The target is a spermidine N1-acetyltransferase from Mycoplasmatota, or possibly one domain of it. The site runs along a helical face from Lys41 to Leu54, takes in the nearby Phe18, and extends to strand residues Lys62, Trp82 and Lys83.

Target sequence: MELISNKVILRDFDETDFSFYEALETDPKTLKYESDYIPTKEELIIRFHNILELQKEIERNKFSLLIVDKKSNTLVGKVVAWKTNEEISEWEIGWFIQSSLYNKGYATEAAKLLKDYLFYVKGINRLQSLCHEENKASEKVMIKIGMQKEGTLRAARKLNGEYVNMLIYSIIKEDLD

Starting design, a 69-residue minibinder: DLDQRESPGVSPAARARLDAASRLMLRFAREVKEKGGASEEAKDKFKEEARKVEIADDFADFFLEELPK

The binder's first and third helices lie against the target's helical face, while its N-terminal loop reaches toward the strands. All structures and binding effects here are computed, not measured. Each mutant is built from and compared with the baseline, the best design up to that point.

The D3Y/A29R mutant is predicted to lose affinity. The binder's loop residue Asp3 forms a salt bridge with the target's Lys78 and hydrogen-bonds to its Lys62 and Ser64. Tyrosine keeps no stable contact, and the binder shifts. In helix 1, Arg29 rests against the target's Glu42 as alanine did. Losing the aspartate's polar contacts is a plausible cause, though neither replacement is tested alone.

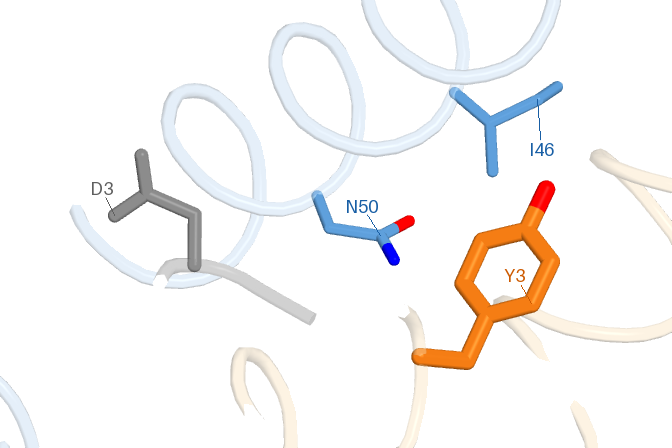
D3Y near target Ile46 and Asn50, with the old binder overlaid on the new pose, the old side chain gray, the new one orange and target residues blue. Only one of the repeated predictions is pictured each time, with dashes for its possible hydrogen bonds; the text goes by what most predictions agree on, which may be fewer bonds.

Modelling of P8L/D58S indicates essentially unaltered binding. The binder's loop residue Pro8 lies against the target's Thr84, which leucine only grazes. In helix 3, Ser58 turns an aspartate's like-charge encounter with the target's Glu15 into a hydrogen bond. Gains and losses may cancel, and the baseline stays.

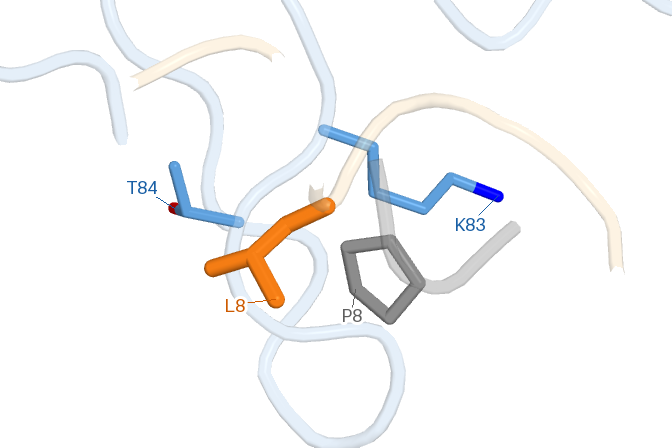
P8L beside target Lys83 and Thr84.

With D3T/Q4F, the result is a looser predicted binder than the baseline. Asp3's polar contacts disappear again, along with the hydrogen bond from the binder's Gln4 to the target's Arg47. Neither new side chain finds a lasting partner, and the binder's Arg5 leaves the target's Lys62 and Trp82, suggesting a loosened loop.

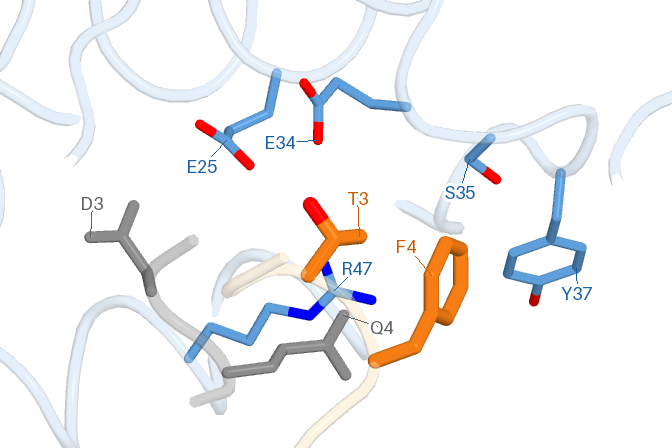
D3T/Q4F with target Glu25, Glu34, Ser35, Tyr37 and Arg47, the old binder overlaid on the new pose.

If D1F/S7Y is made, binding is likely to be comparable. The binder gives up Asp1's salt bridges to the target's Arg47 and Lys78, and Ser7's hydrogen bond to the backbone of its Lys83. The aromatic rings offer little contact in return, so these loop interactions appear dispensable. The baseline is unchanged.

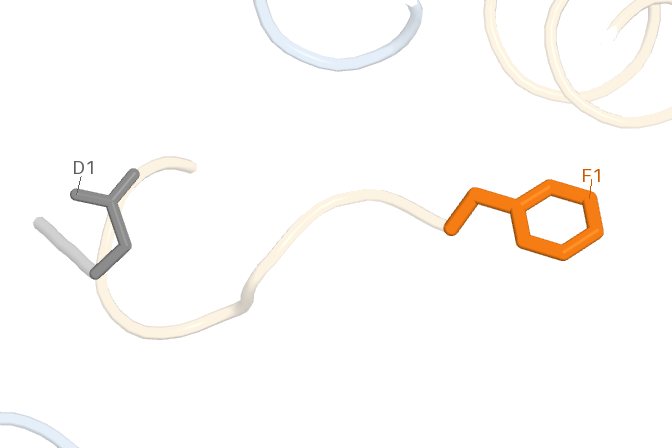
D1F, with the old binder overlaid on the new pose and no target residue near enough to draw.

The R17Y/M25Q mutant loses much of its predicted affinity and cannot be placed reliably on the target. Both positions are in helix 1, where Arg17 only brushes the target's Glu57 but Met25 nestles against its Ile46 and His49. A polar amide probably suits that surface less than methionine does, although the tyrosine may share the blame.

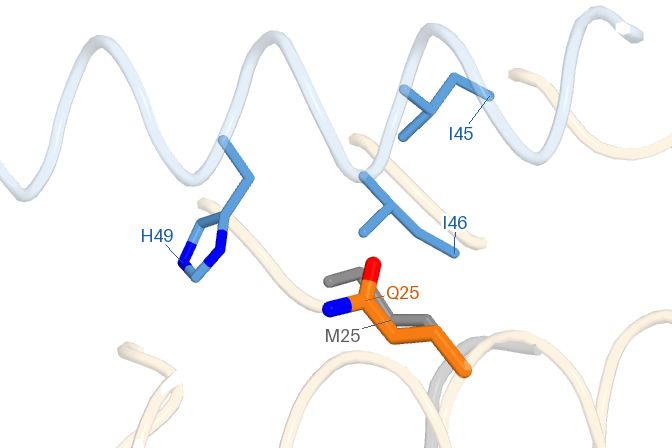
M25Q beside target Ile45, Ile46 and His49.

For F59L/F63Y, the model gives severely impaired binding, with no dependable docking. In the baseline's helix 3, Phe59 sits among the target's Ile45, Phe48, His49 and Leu52, and Phe63 covers Ile45. Leucine would fill less of this largely hydrophobic patch, and tyrosine would bring a hydroxyl to it. Either could be costly.

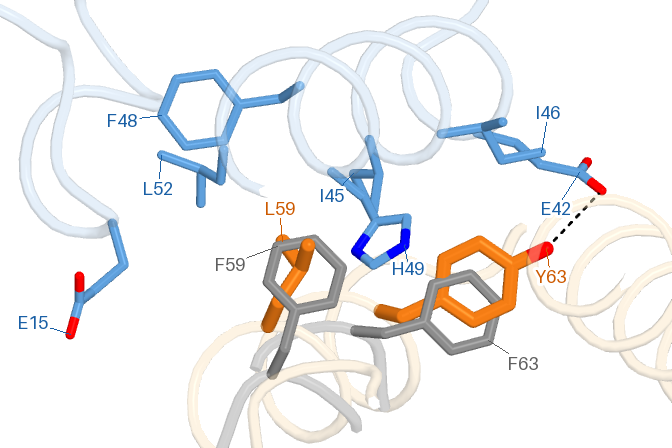
F59L/F63Y with target Glu15, Glu42, Ile45, Ile46, Phe48, His49 and Leu52.

R5M/F63I yields a far looser predicted binder than the baseline, with an uncertain position. The binder's Arg5 lies on the target's Trp82 and pairs with its Glu92, a salt bridge methionine cannot make. Isoleucine removes the ring that covers the target's Ile45. The two effects cannot be separated.

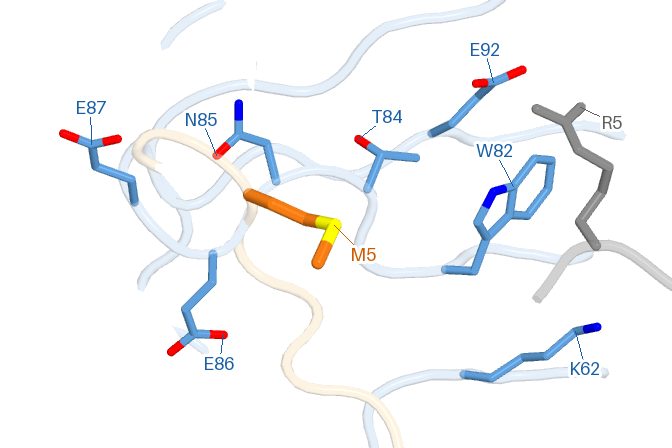
R5M with target Lys62, Trp82, Thr84, Asn85, Glu86, Glu87 and Glu92, overlaid on the earlier design's pose.

If D1I/F62D is made, binding is likely to be much poorer, and no convincing complex emerges. The binder's Phe62, in helix 3, contacts the target's Phe18 and Ile45, where a carboxylate would be poorly solvated. Since Asp1 has already been replaced without evident cost, F62D is the likelier cause.

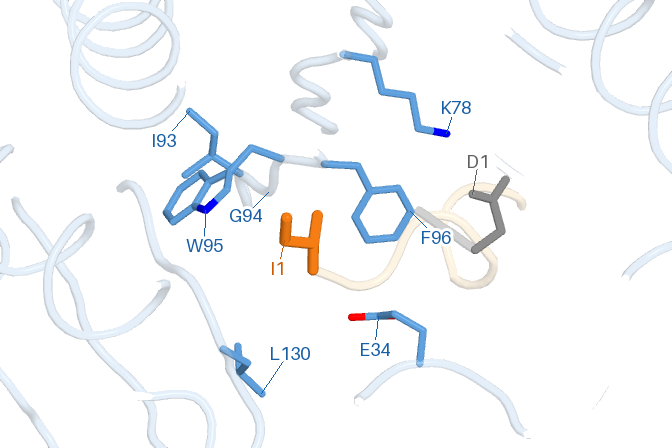
D1I with target Glu34, Lys78, Ile93, Gly94, Trp95, Phe96 and Leu130, overlaid on the earlier design's pose.

The P8R/L26E mutant gains predicted affinity and becomes the baseline. Where the binder's Pro8 met the target's Thr84, arginine now lies against its Trp82, which the binder's Arg5 vacates. An indole ring is a good partner for arginine's flat, charged end, which may help. In helix 1, Glu26 keeps leucine's contact with the target's Ile46, presumably through its methylene groups.

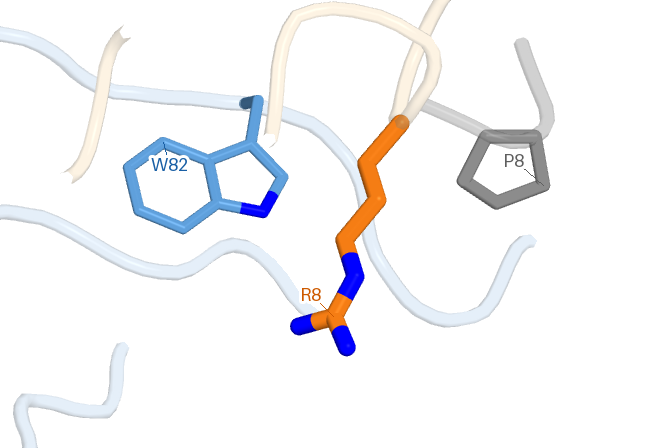
P8R beside target Trp82, the old binder overlaid on the new pose.

Modelling of R30K/A56P points to impaired binding. Position 30, in helix 1, has no persistent target contact with either side chain. Proline replaces a noncontacting loop alanine and only skims the target's His49, Glu53 and Lys56. The contacts do not explain the decline, though proline could strain the binder's loop.

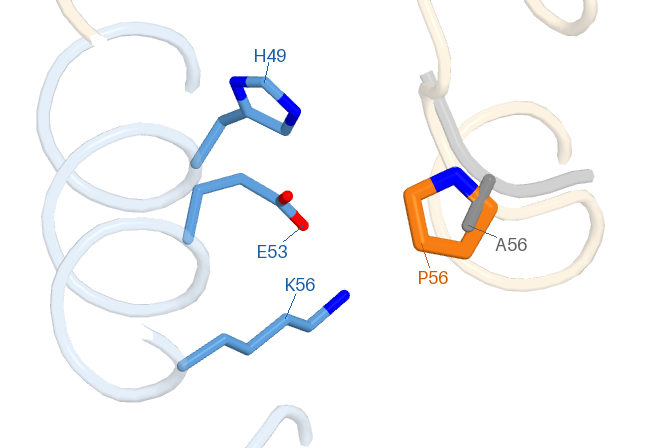
A56P beside target His49, Glu53 and Lys56.

D3G/Q4F gives a binder predicted to be about as tight as the baseline, and is not kept. In this baseline, the binder's Asp3 and Gln4 have already lost their stable contacts, and the replacements merely brush the target's Arg47. There seems to be less to lose here than in the starting design.

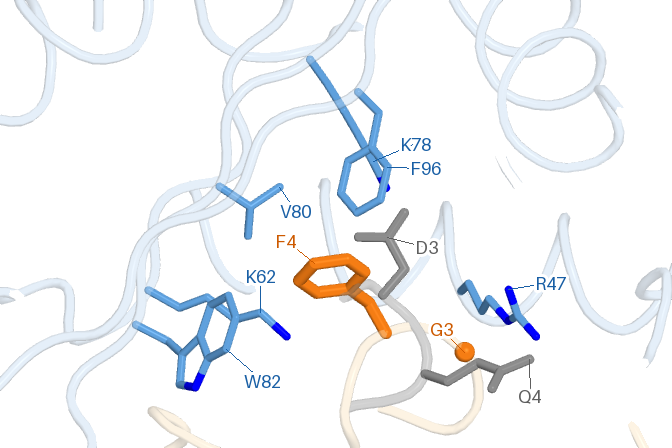
D3G/Q4F with target Arg47, Lys62, Lys78, Val80, Trp82 and Phe96, the old binder overlaid on the new pose.

If G9Q/F59L is made, binding is expected to be far poorer, with no reliable placement. The binder's loop residue Gly9 has only glancing contacts with the target's Asn61, Lys62 and Lys83, whereas Phe59 still fills the patch around its Ile45 and Leu52. Both mutants containing F59L fare badly, which implicates the lost ring without isolating it.

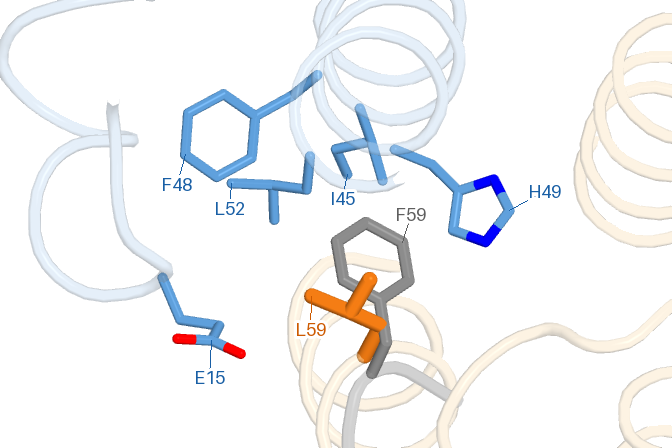
F59L with target Glu15, Ile45, Phe48, His49 and Leu52, overlaid on the earlier design's pose.

The Q4M/I55L mutant loses predicted affinity. The binder's position 4 remains unengaged, while Leu55, in the loop before helix 3, presses more fully on the target's His49 than isoleucine did. The binder's Glu6 also gains a salt bridge to the target's Lys78. These added contacts leave the loss unexplained.

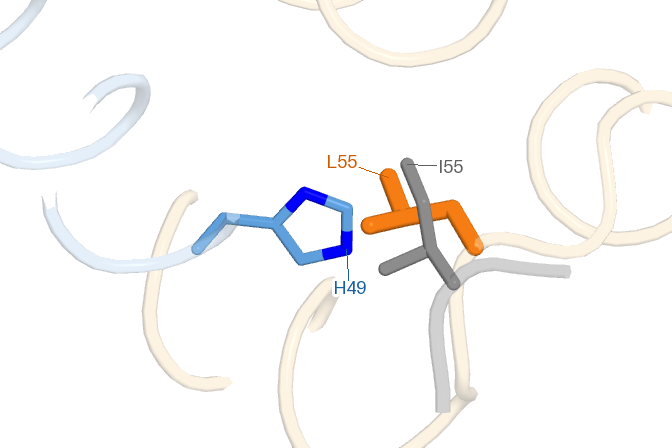
I55L beside target His49.

For D3A/F63V, modelled binding is about unaltered, and the baseline stands. The binder's Ala3 grazes the target's Arg47, where aspartate had no firm contact. Val63 scarcely reaches the target's Ile45, and the binder's Phe62 loses that contact too, but its Glu66 now meets the target's Phe18. Phe63 thus appears replaceable here, which cautions against blaming position 63 alone for the earlier losses.

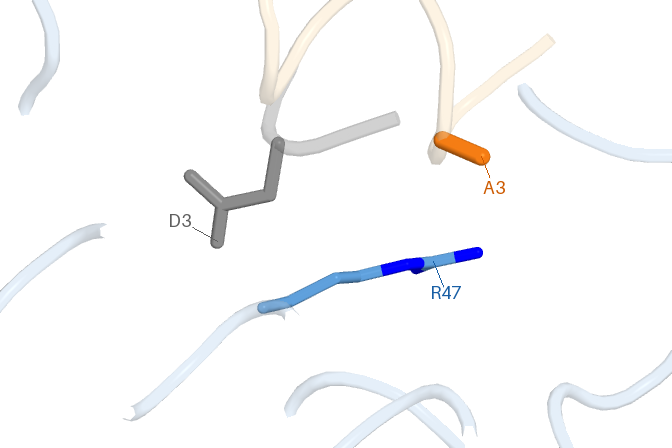
D3A beside target Arg47, the old binder overlaid on the new pose.

E26R/D57P produces a tighter predicted binder than the baseline and takes its place. The binder's Arg26 lies on the target's Ile46 as glutamate did, and its positive charge may better suit the nearby acidic Glu43. The binder's position 57 has no stable target contact before or after, but proline could steady the start of helix 3. Both explanations are tentative.

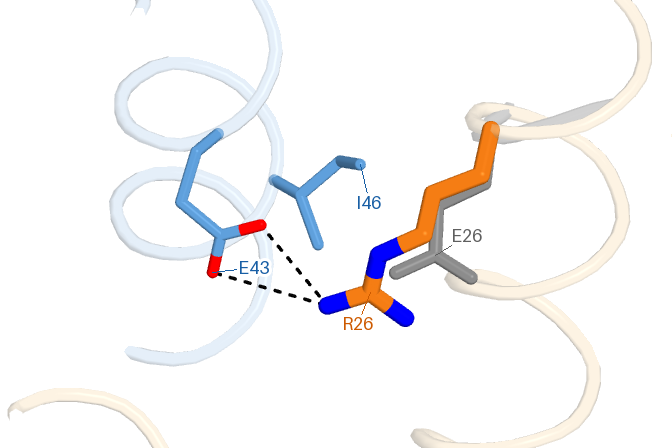
E26R beside target Glu43 and Ile46.

If S22N/K52E is made, binding is likely to be better, and this mutant becomes the baseline. In helix 1, Ser22 only skims the target's Ile46 and Asn50, while the larger asparagine settles against Ile46. Position 52, in helix 2, stays out of contact. The binder's Arg8 also gains a backbone hydrogen bond to the target's Lys62, as its Asp3 loses a salt bridge to Arg47. Fuller coverage of Ile46 may contribute, but the charge reversal could matter too.

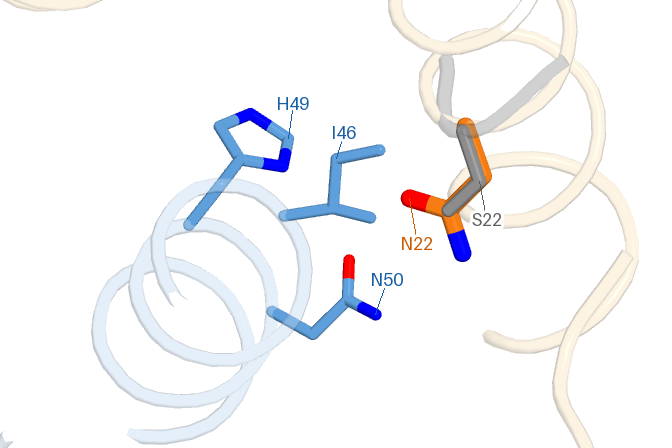
S22N beside target Ile46, His49 and Asn50.

The R17N/R26V mutant suffers a large drop in predicted affinity. In this baseline, the binder's Arg17 forms salt bridges with the target's Glu53 and Glu57, which the short, neutral asparagine abandons. Valine hardly reaches the target's Ile46, which leucine, glutamate and arginine at position 26 all contact. Lost charge pairing and lost reach may both contribute.

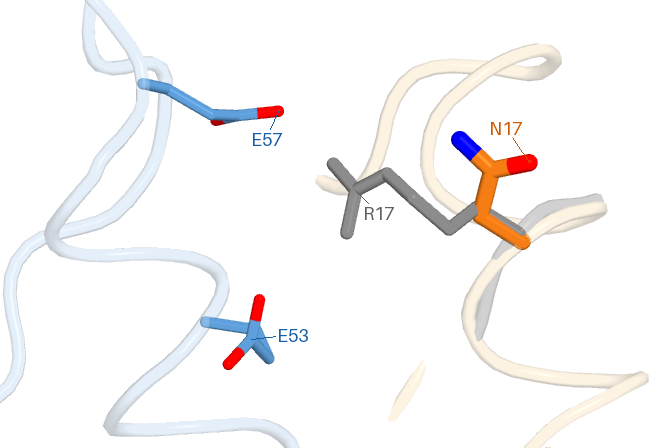
R17N beside target Glu53 and Glu57.

The best design overall is therefore the baseline after S22N/K52E. It carries P8R/S22N/L26R/K52E/D57P relative to the start, is predicted to bind far better, and has a confidently modelled interface.

Final design: DLDQRESRGVSPAARARLDAANRLMRRFAREVKEKGGASEEAKDKFKEEAREVEIAPDFADFFLEELPK

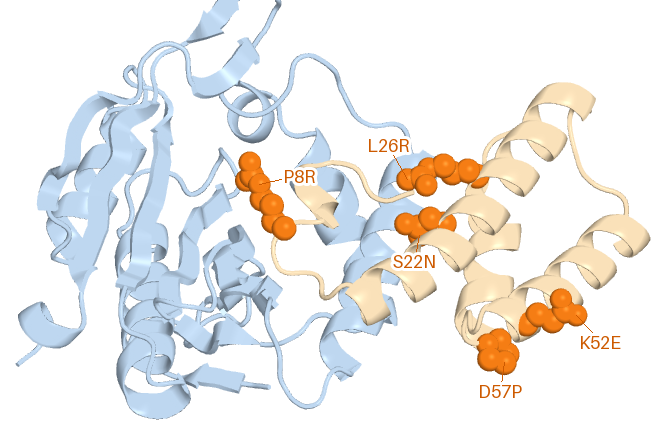
The final complex, with the target pale blue, the binder pale orange and side chains that differ from the start as orange spheres.

The predictions favor a binder that covers the target's hydrophobic helical face. In helix 3, that means phenylalanine at 59, against the target's Ile45, His49 and Leu52, and at 62, against its Phe18, with some latitude at 63. In helix 1, it means methionine at 25 and side chains at 22 and 26 long enough to reach the target's Ile46, even if their tips are polar. Around this core, the favored design pairs its Arg17 with the target's Glu53 and Glu57, its Glu66 with the target's Lys41, and its Arg8 with the target's Trp82.

The changes to avoid are those in the mutants with the largest predicted losses: shrinking Phe59, making position 25 or 62 polar or charged, replacing Arg17, shortening position 26, and removing Arg5 while it is engaged. Bulky groups on the first few loop residues bring no predicted gain. Because every replacement is tested with a partner, these preferences for individual positions remain inferences.